# Reading a nanobody interface on a YwqK family antitoxin

The target is a YwqK family toxin-antitoxin system antitoxin from Nocardia, possibly just one domain of it. The site is a sheet of strands bearing both aromatic and polar side chains, bordered by loops, one of them rich in acidic residues.

Target sequence: MTETARIFSLNGDEMLRVNAEELVEADYDDKYDFYYQGQPFTGEMIETTSDGEMIGVTTYRDGVPDGPEREWYPDGSLRLEGQSKNGDPVGEWREWHPNGQISRQQRFGTGGVSLWQKHWDENGQLIWDTED

The binder is a 123-residue nanobody with three binding loops, CDR1, CDR2 and CDR3.

Starting sequence: QVQLQESGGGLVQAGGSLRLSCAASGQKGRLLFMGWFRQAPGKEREFVALINFNLDGTYYADSVQGRFTISRDNAETTVYLQMNSLKPEDTAVYYCAAEVLERGRTPGLEWYWGQGTQVTVSS

This is the structural model for those sequences.
Amino acid sequence: MTETARIFSLNGDEMLRVNAEELVEADYDDKYDFYYQGQPFTGEMIETTSDGEMIGVTTYRDGVPDGPEREWYPDGSLRLEGQSKNGDPVGEWREWHPNGQISRQQRFGTGGVSLWQKHWDENGQLIWDTED
Amino acid sequence: QVQLQESGGGLVQAGGSLRLSCAASGQKGRLLFMGWFRQAPGKEREFVALINFNLDGTYYADSVQGRFTISRDNAETTVYLQMNSLKPEDTAVYYCAAEVLERGRTPGLEWYWGQGTQVTVSS
């Protein structure tokens, strides 16, 4: 039996936090990504290593990503941060190298259209981008 | 899950031309960018060219600007790299790359890579 924690979002709504192992992944051609207890999942999906370290949190509404997403390296430093709306990425998505230097940045417009992205090495030097 | 199949590499004399192609299959989401990177022996993999599938924008490394042209087949998820005025410095393994917006357990952005095709430019 899996225990589910309830937490409140920034606007006060109750939100489930469920380990990914307890979610049912939908069939490939389904319109939803995950089900929980027979319903499209709403809440935060938690991913952990085999040692129990949290490495990801993804916010879902009605079975698709909606809200913030974060991933971490095992030492707790941030690896990835972004947000989605109705299953589409929106705004800026950022990734970092283990040393804390930004490694990637991508911006999305309406409908999840990628507008541009930039990539840096571990020394902070721009390797390439699509804004030139 | 996404598979990238490259072709078109080979041996060519300096000043010559080659055309690489890469077909993508098996994607379970929306293809955002597709293009080419290369790696010469003892060097880091470097950007060559990319195409944005949503906006049709093309982007090139300075070292290939004006000599290489990336294009795509609208009917299939295939990209081409036309390489003209080849130099010995273009000798490398050329890797097809694609960025896909995925659904399911790993939602979001994933880059996929081909196995590479050798391009050798003799002087």

All structures and binding effects here are computed, not measured in a laboratory. Numbering runs sequentially along each chain and follows no antibody scheme. Each trial edits the reference, the best binder so far, and is compared with it.

## Contacts along the target's strands

Problem 1. Which direction does predicted binding move with L55H in CDR2 and L109S in CDR3?

Solution. Downward, sharply. In the reference, binder Leu55 lies against target Val113 and Leu115, and binder Leu109 against target Phe108. The variant cannot be placed reliably on the target. Both edits put polar groups where greasy surfaces meet, a plausible cause, though their effects cannot be separated.

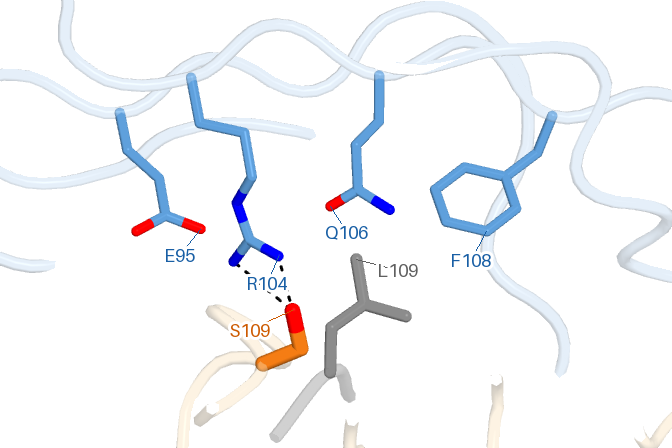
L109S near target Arg104, Gln106 and Phe108, with the old side chain in gray, the new one in orange and target residues in blue. These views use one predicted model apiece and draw its polar contacts as dashes; a bond that most other predictions lack is treated as absent in the text.

Problem 2. Is predicted binding diminished in the CDR3 variant E99S?

Solution. Yes, greatly diminished. Binder Glu99 hydrogen-bonds to target Gln106 and Gln117, and with serine no dependable binding arrangement emerges. Serine is uncharged and probably too short to reach those amides. This edit stands alone, so the loss belongs to position 99.

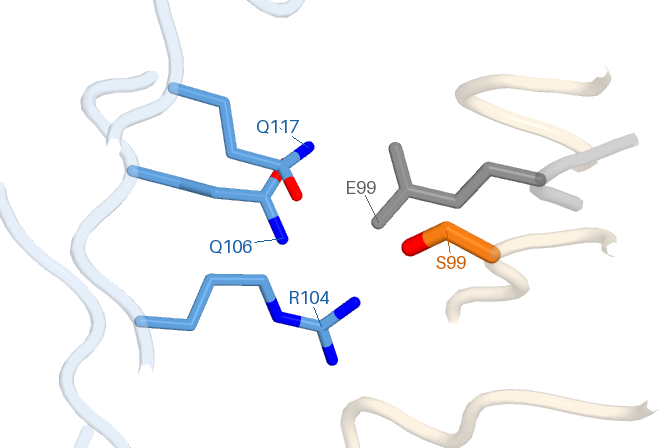
E99S beside target Arg104, Gln106 and Gln117.

Problem 3. Do F33Q in CDR1 and P107Y in CDR3 cost us anything in predicted binding?

Solution. Yes, much is lost. Binder Phe33 rests on target Ser114, Gln117 and Thr130, while binder Pro107 only grazes target Thr58, Tyr60 and Glu69. The variant's position is uncertain. Losing the aromatic ring could be responsible, as could replacing a proline that constrains the loop.

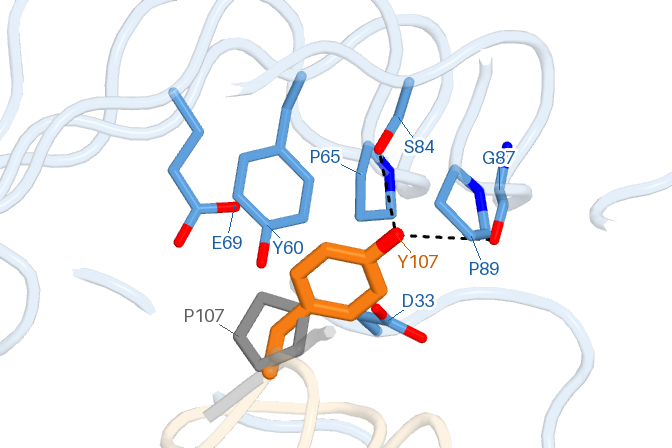
P107Y with target residues including Tyr60, Pro65 and Glu69.

Problem 4. Say whether E99V with P107A, both in CDR3, raises predicted binding.

Solution. It doesn't; it lowers it steeply, leaving no trustworthy model of the complex. Valine cannot supply Glu99's side-chain hydrogen bonds to the target's glutamines. That fits the serine result, although the proline edit may contribute.

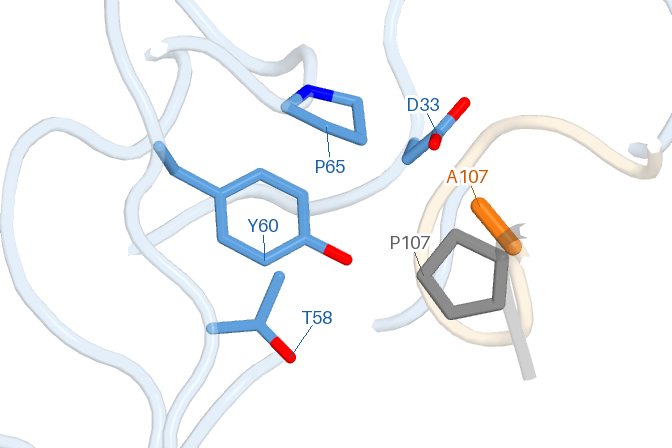
P107A, overlaid on the earlier design's pose, near target Asp33, Thr58, Tyr60 and Pro65.

Problem 5. What is your verdict on Y59I in CDR2: a help, a hindrance, or neither?

Solution. A hindrance, by prediction. Isoleucine still touches target Thr130, as tyrosine does. Elsewhere, binder Arg105 loses its backbone hydrogen bond to target Glu25, while binder Leu109 gains one to target Arg104 and binder Trp111 meets target His119. Tyrosine's broad ring may suit this spot better, but these mixed changes offer no clear explanation.

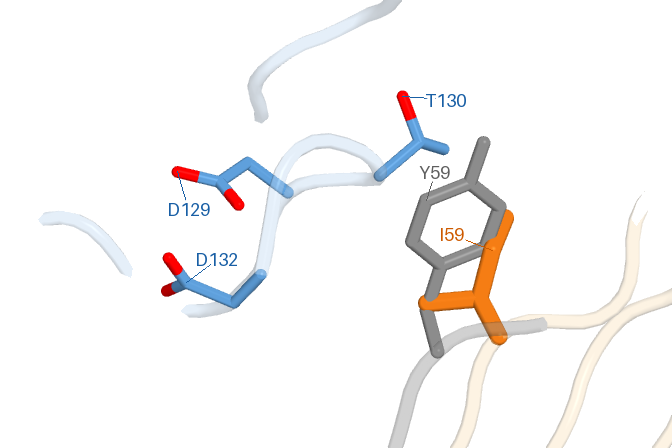
Y59I beside target Asp129, Thr130 and Asp132.

Problem 6. Which way does predicted binding move with L55E in CDR2?

Solution. Downward. The edit replaces the leucine covering target Val113 and Leu115 with a charged side chain, and the binding mode becomes uncertain. Burying a carboxylate against hydrocarbon is costly, so this result, like the earlier histidine variant, suggests that position 55 should be nonpolar.

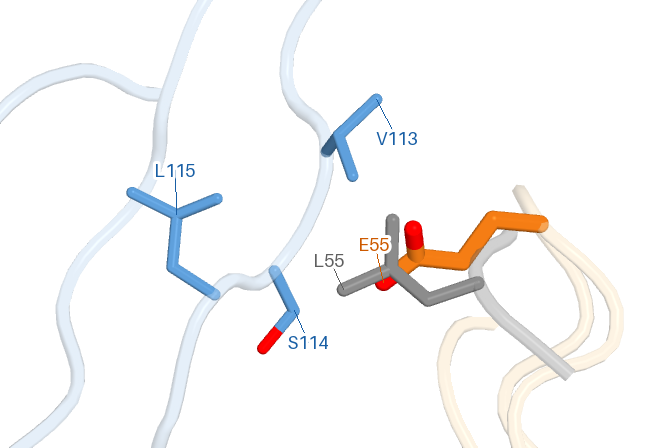
L55E next to target Val113, Ser114 and Leu115.

## The CDR3 loop and its surroundings

Problem 7. Is predicted binding diminished with R103Q and W111L, both in CDR3?

Solution. Yes, severely. Binder Arg103 forms a salt bridge with target Asp33, and binder Trp111 leans on target Trp128. The edits remove a complementary charge and a large aromatic surface, and the variant finds no convincing placement. Either loss could matter.

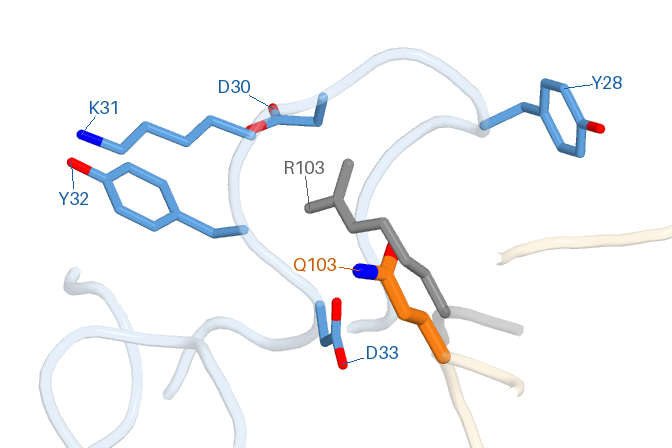
R103Q by the target loop containing Tyr28, Asp30 and Asp33.

Problem 8. Does T106G in CDR3 cost us anything in predicted binding?

Solution. No, it gains binding, and T106G enters the reference. Binder Thr106 has no consistent partner, and glycine merely brushes target Glu69, while binder Arg30 stops resting against target Gly112. These contacts do not explain the gain. Perhaps removing a branched side chain lets the loop settle more comfortably.

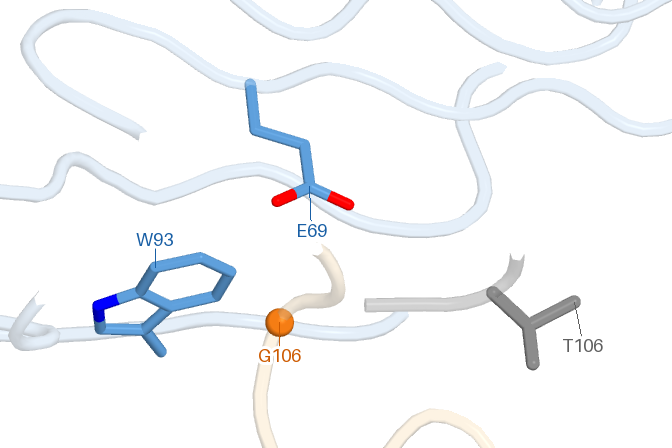
T106G near target Glu69 and Trp93, with the old binder overlaid on the new pose.

Problem 9. Say whether G104F with L109F, both in CDR3, raises predicted binding.

Solution. It does, and both edits are carried forward. Binder Gly104 offers a backbone hydrogen bond to target Asp33; phenylalanine instead lies against target Glu25, Tyr28 and Asp33. Binder Leu109, which lacks a stable contact in this reference, becomes a ring touching target Trp93 and Phe108. Binder Tyr59 also gains a hydrogen bond to the backbone of target Thr130. Both new rings meet aromatic partners, a likely source of the shared gain.

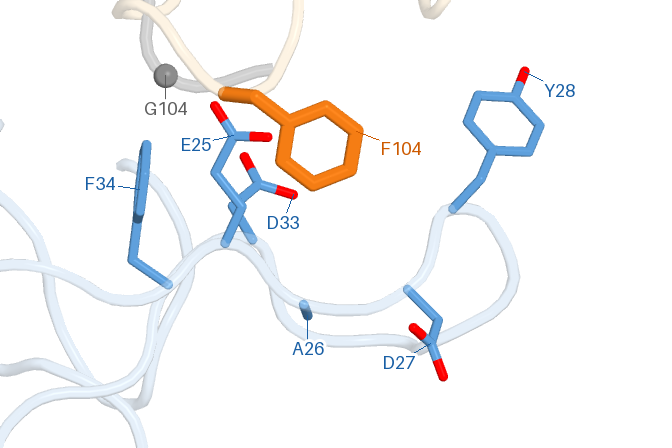
G104F near target Glu25, Tyr28 and Asp33, with the old binder overlaid on the new pose.

Problem 10. Are N54Q in CDR2 and F104G in CDR3 together a help, a hindrance, or neither?

Solution. A hindrance, the prediction says. Binder Gln54 keeps asparagine's contact with target Val113 and its hydrogen bond to the backbone of target Ser114. Gly104, however, gives up the ring's packing and only skims target Asp33, Phe34 and Tyr60. Hydrogen bonds from binder Tyr59 to target Thr130 and binder Glu99 to target Gln106 also disappear. The missing ring is the likelier cause, though it is not isolated.

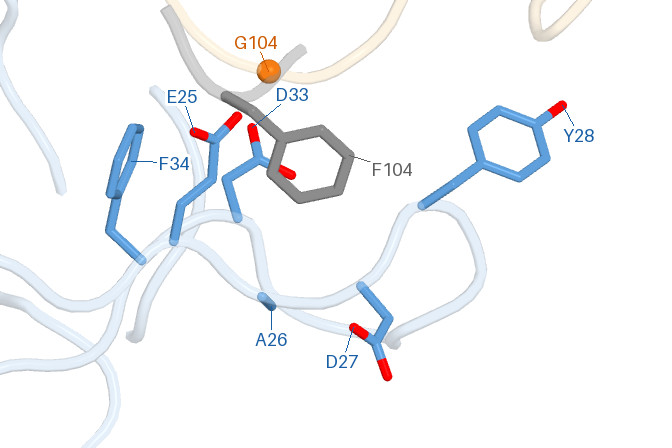
F104G beside target Glu25, Tyr28, Asp33 and Phe34.

Problem 11. Which direction does predicted binding move with L32Y in CDR1 and P107I in CDR3?

Solution. Nowhere; it stays about flat, so the reference is unchanged. Binder Tyr32 keeps leucine's contact with target Phe108, adds Ser114 and hydrogen-bonds to the Gly112 backbone. Binder Ile107 keeps proline's contact with target Pro65, reaches Pro89 and Trp93, and makes a backbone hydrogen bond to Glu69. Meanwhile, binder Arg103 trades its bonds to the target backbone at Tyr28 and Asp30 for one at Lys31, and binder Glu99 loses target Gln106. Gains and losses seem to cancel.

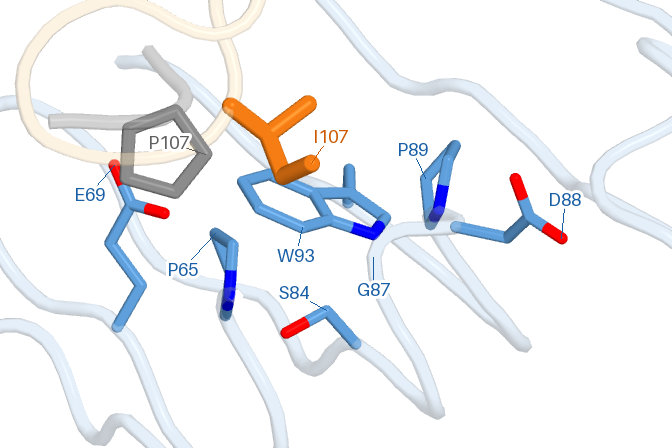
P107I among target Pro65, Glu69, Pro89 and Trp93.

Problem 12. Is predicted binding diminished with G106S and G108P, both in CDR3?

Solution. No; it is enhanced, and both edits join the reference. Where binder Gly106 hardly meets the target, serine hydrogen-bonds to target Thr58, Glu69 and Glu71. Binder Gly108 has no regular partner, whereas proline nestles against target Pro89 and Trp93. Unlike the original threonine, serine is unbranched, which may help its hydroxyl fit, and proline may also stiffen the loop. The pair comes out ahead even though binder Trp111 loses its packing against target Trp128.

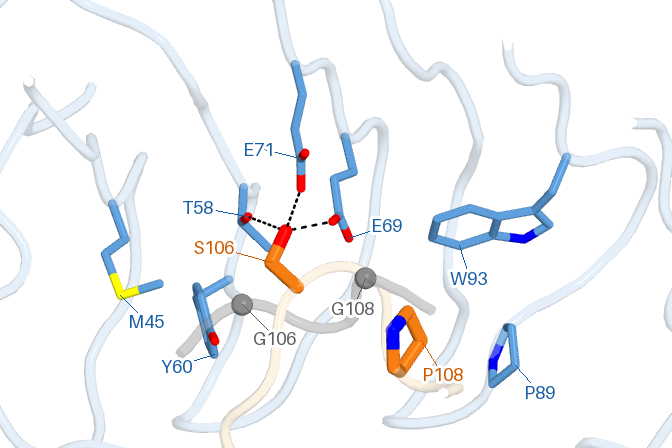
G106S and G108P with target Thr58, Glu69, Glu71, Pro89 and Trp93.

## CDR1 and its neighbors

Problem 13. Do F33L in CDR1 and N52Q in CDR2 cost us anything in predicted binding?

Solution. Yes, a great deal. Binder Leu33 keeps target Gln117 and reaches Trp128, but gives up Ser114 and Thr130. Binder Gln52 touches target Thr130 and lacks asparagine's hydrogen bond to the Ser114 backbone. The nanobody shifts, parting binder Leu32 from target Phe108 and binder Asn54 from target Val113. Even chemically conservative edits can apparently unseat a close fit.

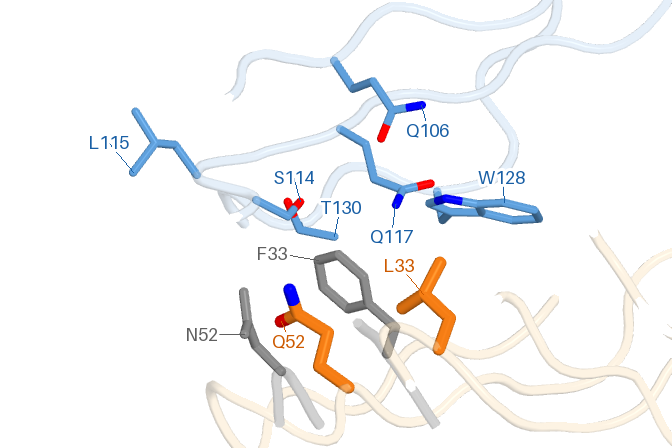
F33L and N52Q near target Ser114, Gln117, Trp128 and Thr130.

Problem 14. Say whether F33Q in CDR1 with W111S in CDR3 raises predicted binding.

Solution. It doesn't; it lowers it heavily. Binder Gln33 hydrogen-bonds to target Gln117 but loses the ring's packing, and binder Leu32 comes away from target Phe108 and Ser114. Binder Trp111 makes only glancing contacts in this reference, as does serine. Suspicion therefore falls on position 33, although tryptophan could also support the binder's own structure.

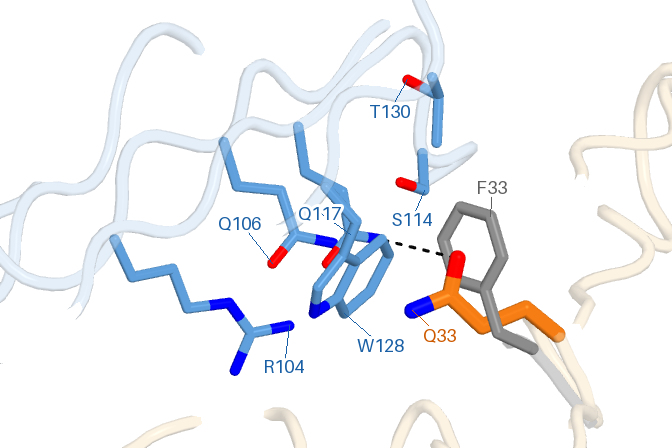
F33Q beside target Ser114, Gln117 and Thr130.

Problem 15. What is your verdict on R30Q in CDR1: a help, a hindrance, or neither?

Solution. A predicted hindrance. Binder Arg30 hydrogen-bonds to the backbone of target Gly111, which the shorter glutamine scarcely reaches. Binder Leu32 loses target Phe108, and binder Arg103 leaves target Tyr28 and forms a salt bridge with target Asp88. Arginine's reach may help hold the wider interface in place.

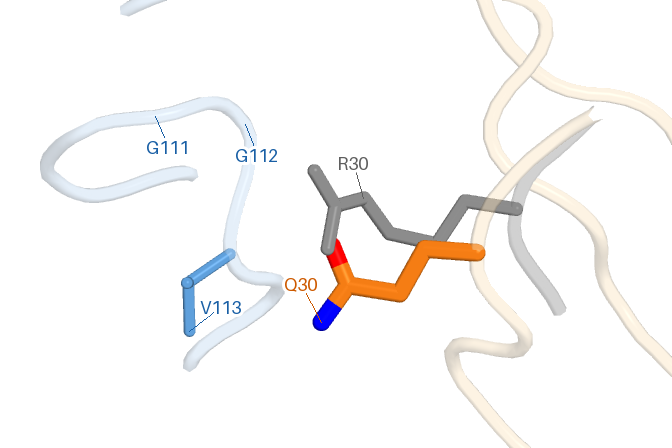
R30Q by target Gly111, Gly112 and Val113.

Problem 16. Which way does predicted binding move with R30G in CDR1 and F104Y in CDR3?

Solution. Downward. Binder Gly30 loses the bond to target Gly111. Binder Tyr104 leaves phenylalanine's site for target Lys31, Val64 and Gly87, pairing backbones with the last. Binder Arg103 again exchanges target Tyr28 for Asp88. Since R30Q alone produces that exchange, the tyrosine need not be the cause.

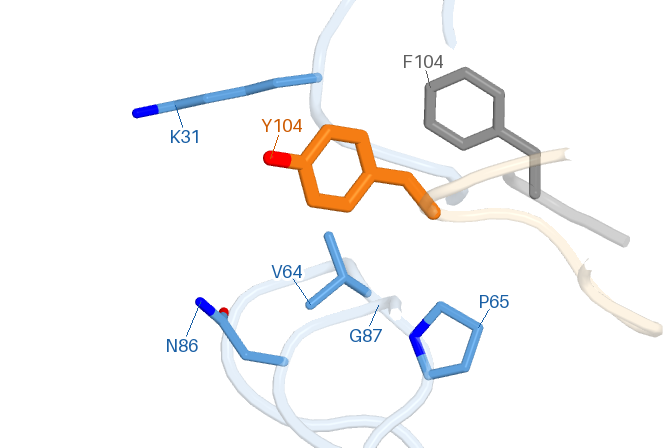
F104Y near target Lys31, Val64 and Gly87, with the old binder overlaid on the new pose.

## What this target wants

The best design is the reference from trial 12, carrying G104F, T106S (by way of glycine), G108P and L109F. It is predicted to bind far better than the start, with a confidently modelled interface.

Final sequence: QVQLQESGGGLVQAGGSLRLSCAASGQKGRLLFMGWFRQAPGKEREFVALINFNLDGTYYADSVQGRFTISRDNAETTVYLQMNSLKPEDTAVYYCAAEVLERFRSPPFEWYWGQGTQVTVSS

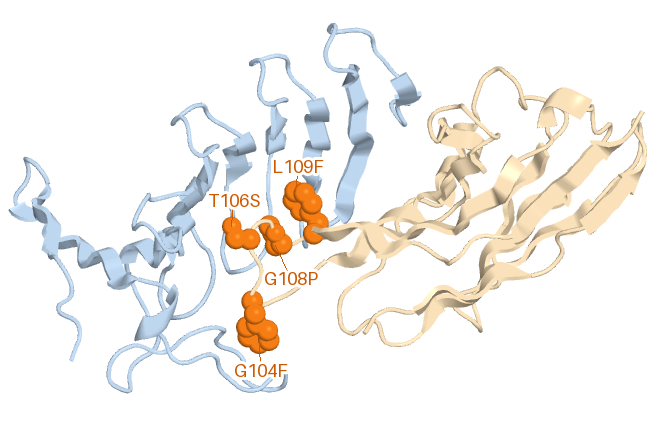
The final complex, with the target pale blue, the binder pale orange and side chains that differ from the start as orange spheres.

Along the strands, the predictions favor a long acidic side chain at binder position 99, facing target Arg104, Gln106 and Gln117, a nonpolar one at 55 against target Leu115, and tyrosine at 59 against target Thr130. Binder Phe33 and Asn52 also appear worth keeping, though they are edited only in pairs. Binder Phe37, Phe47 and Leu50 cover target Trp128 but remain untested.

At the target's loops, the predictions favor binder Arg30 reaching target Gly111, with Arg103 and Phe104 engaging target Tyr28 and Asp33. Further along CDR3, they favor a small hydroxyl at 106 for target Thr58, Glu69 and Glu71, then Pro108 and Phe109 around target Trp93. Much of this evidence comes from paired edits.

The predictions argue against placing charge on the hydrophobic patch, shortening Arg30 or Glu99, and giving up the ring at binder position 33, even in exchange for a new hydrogen bond.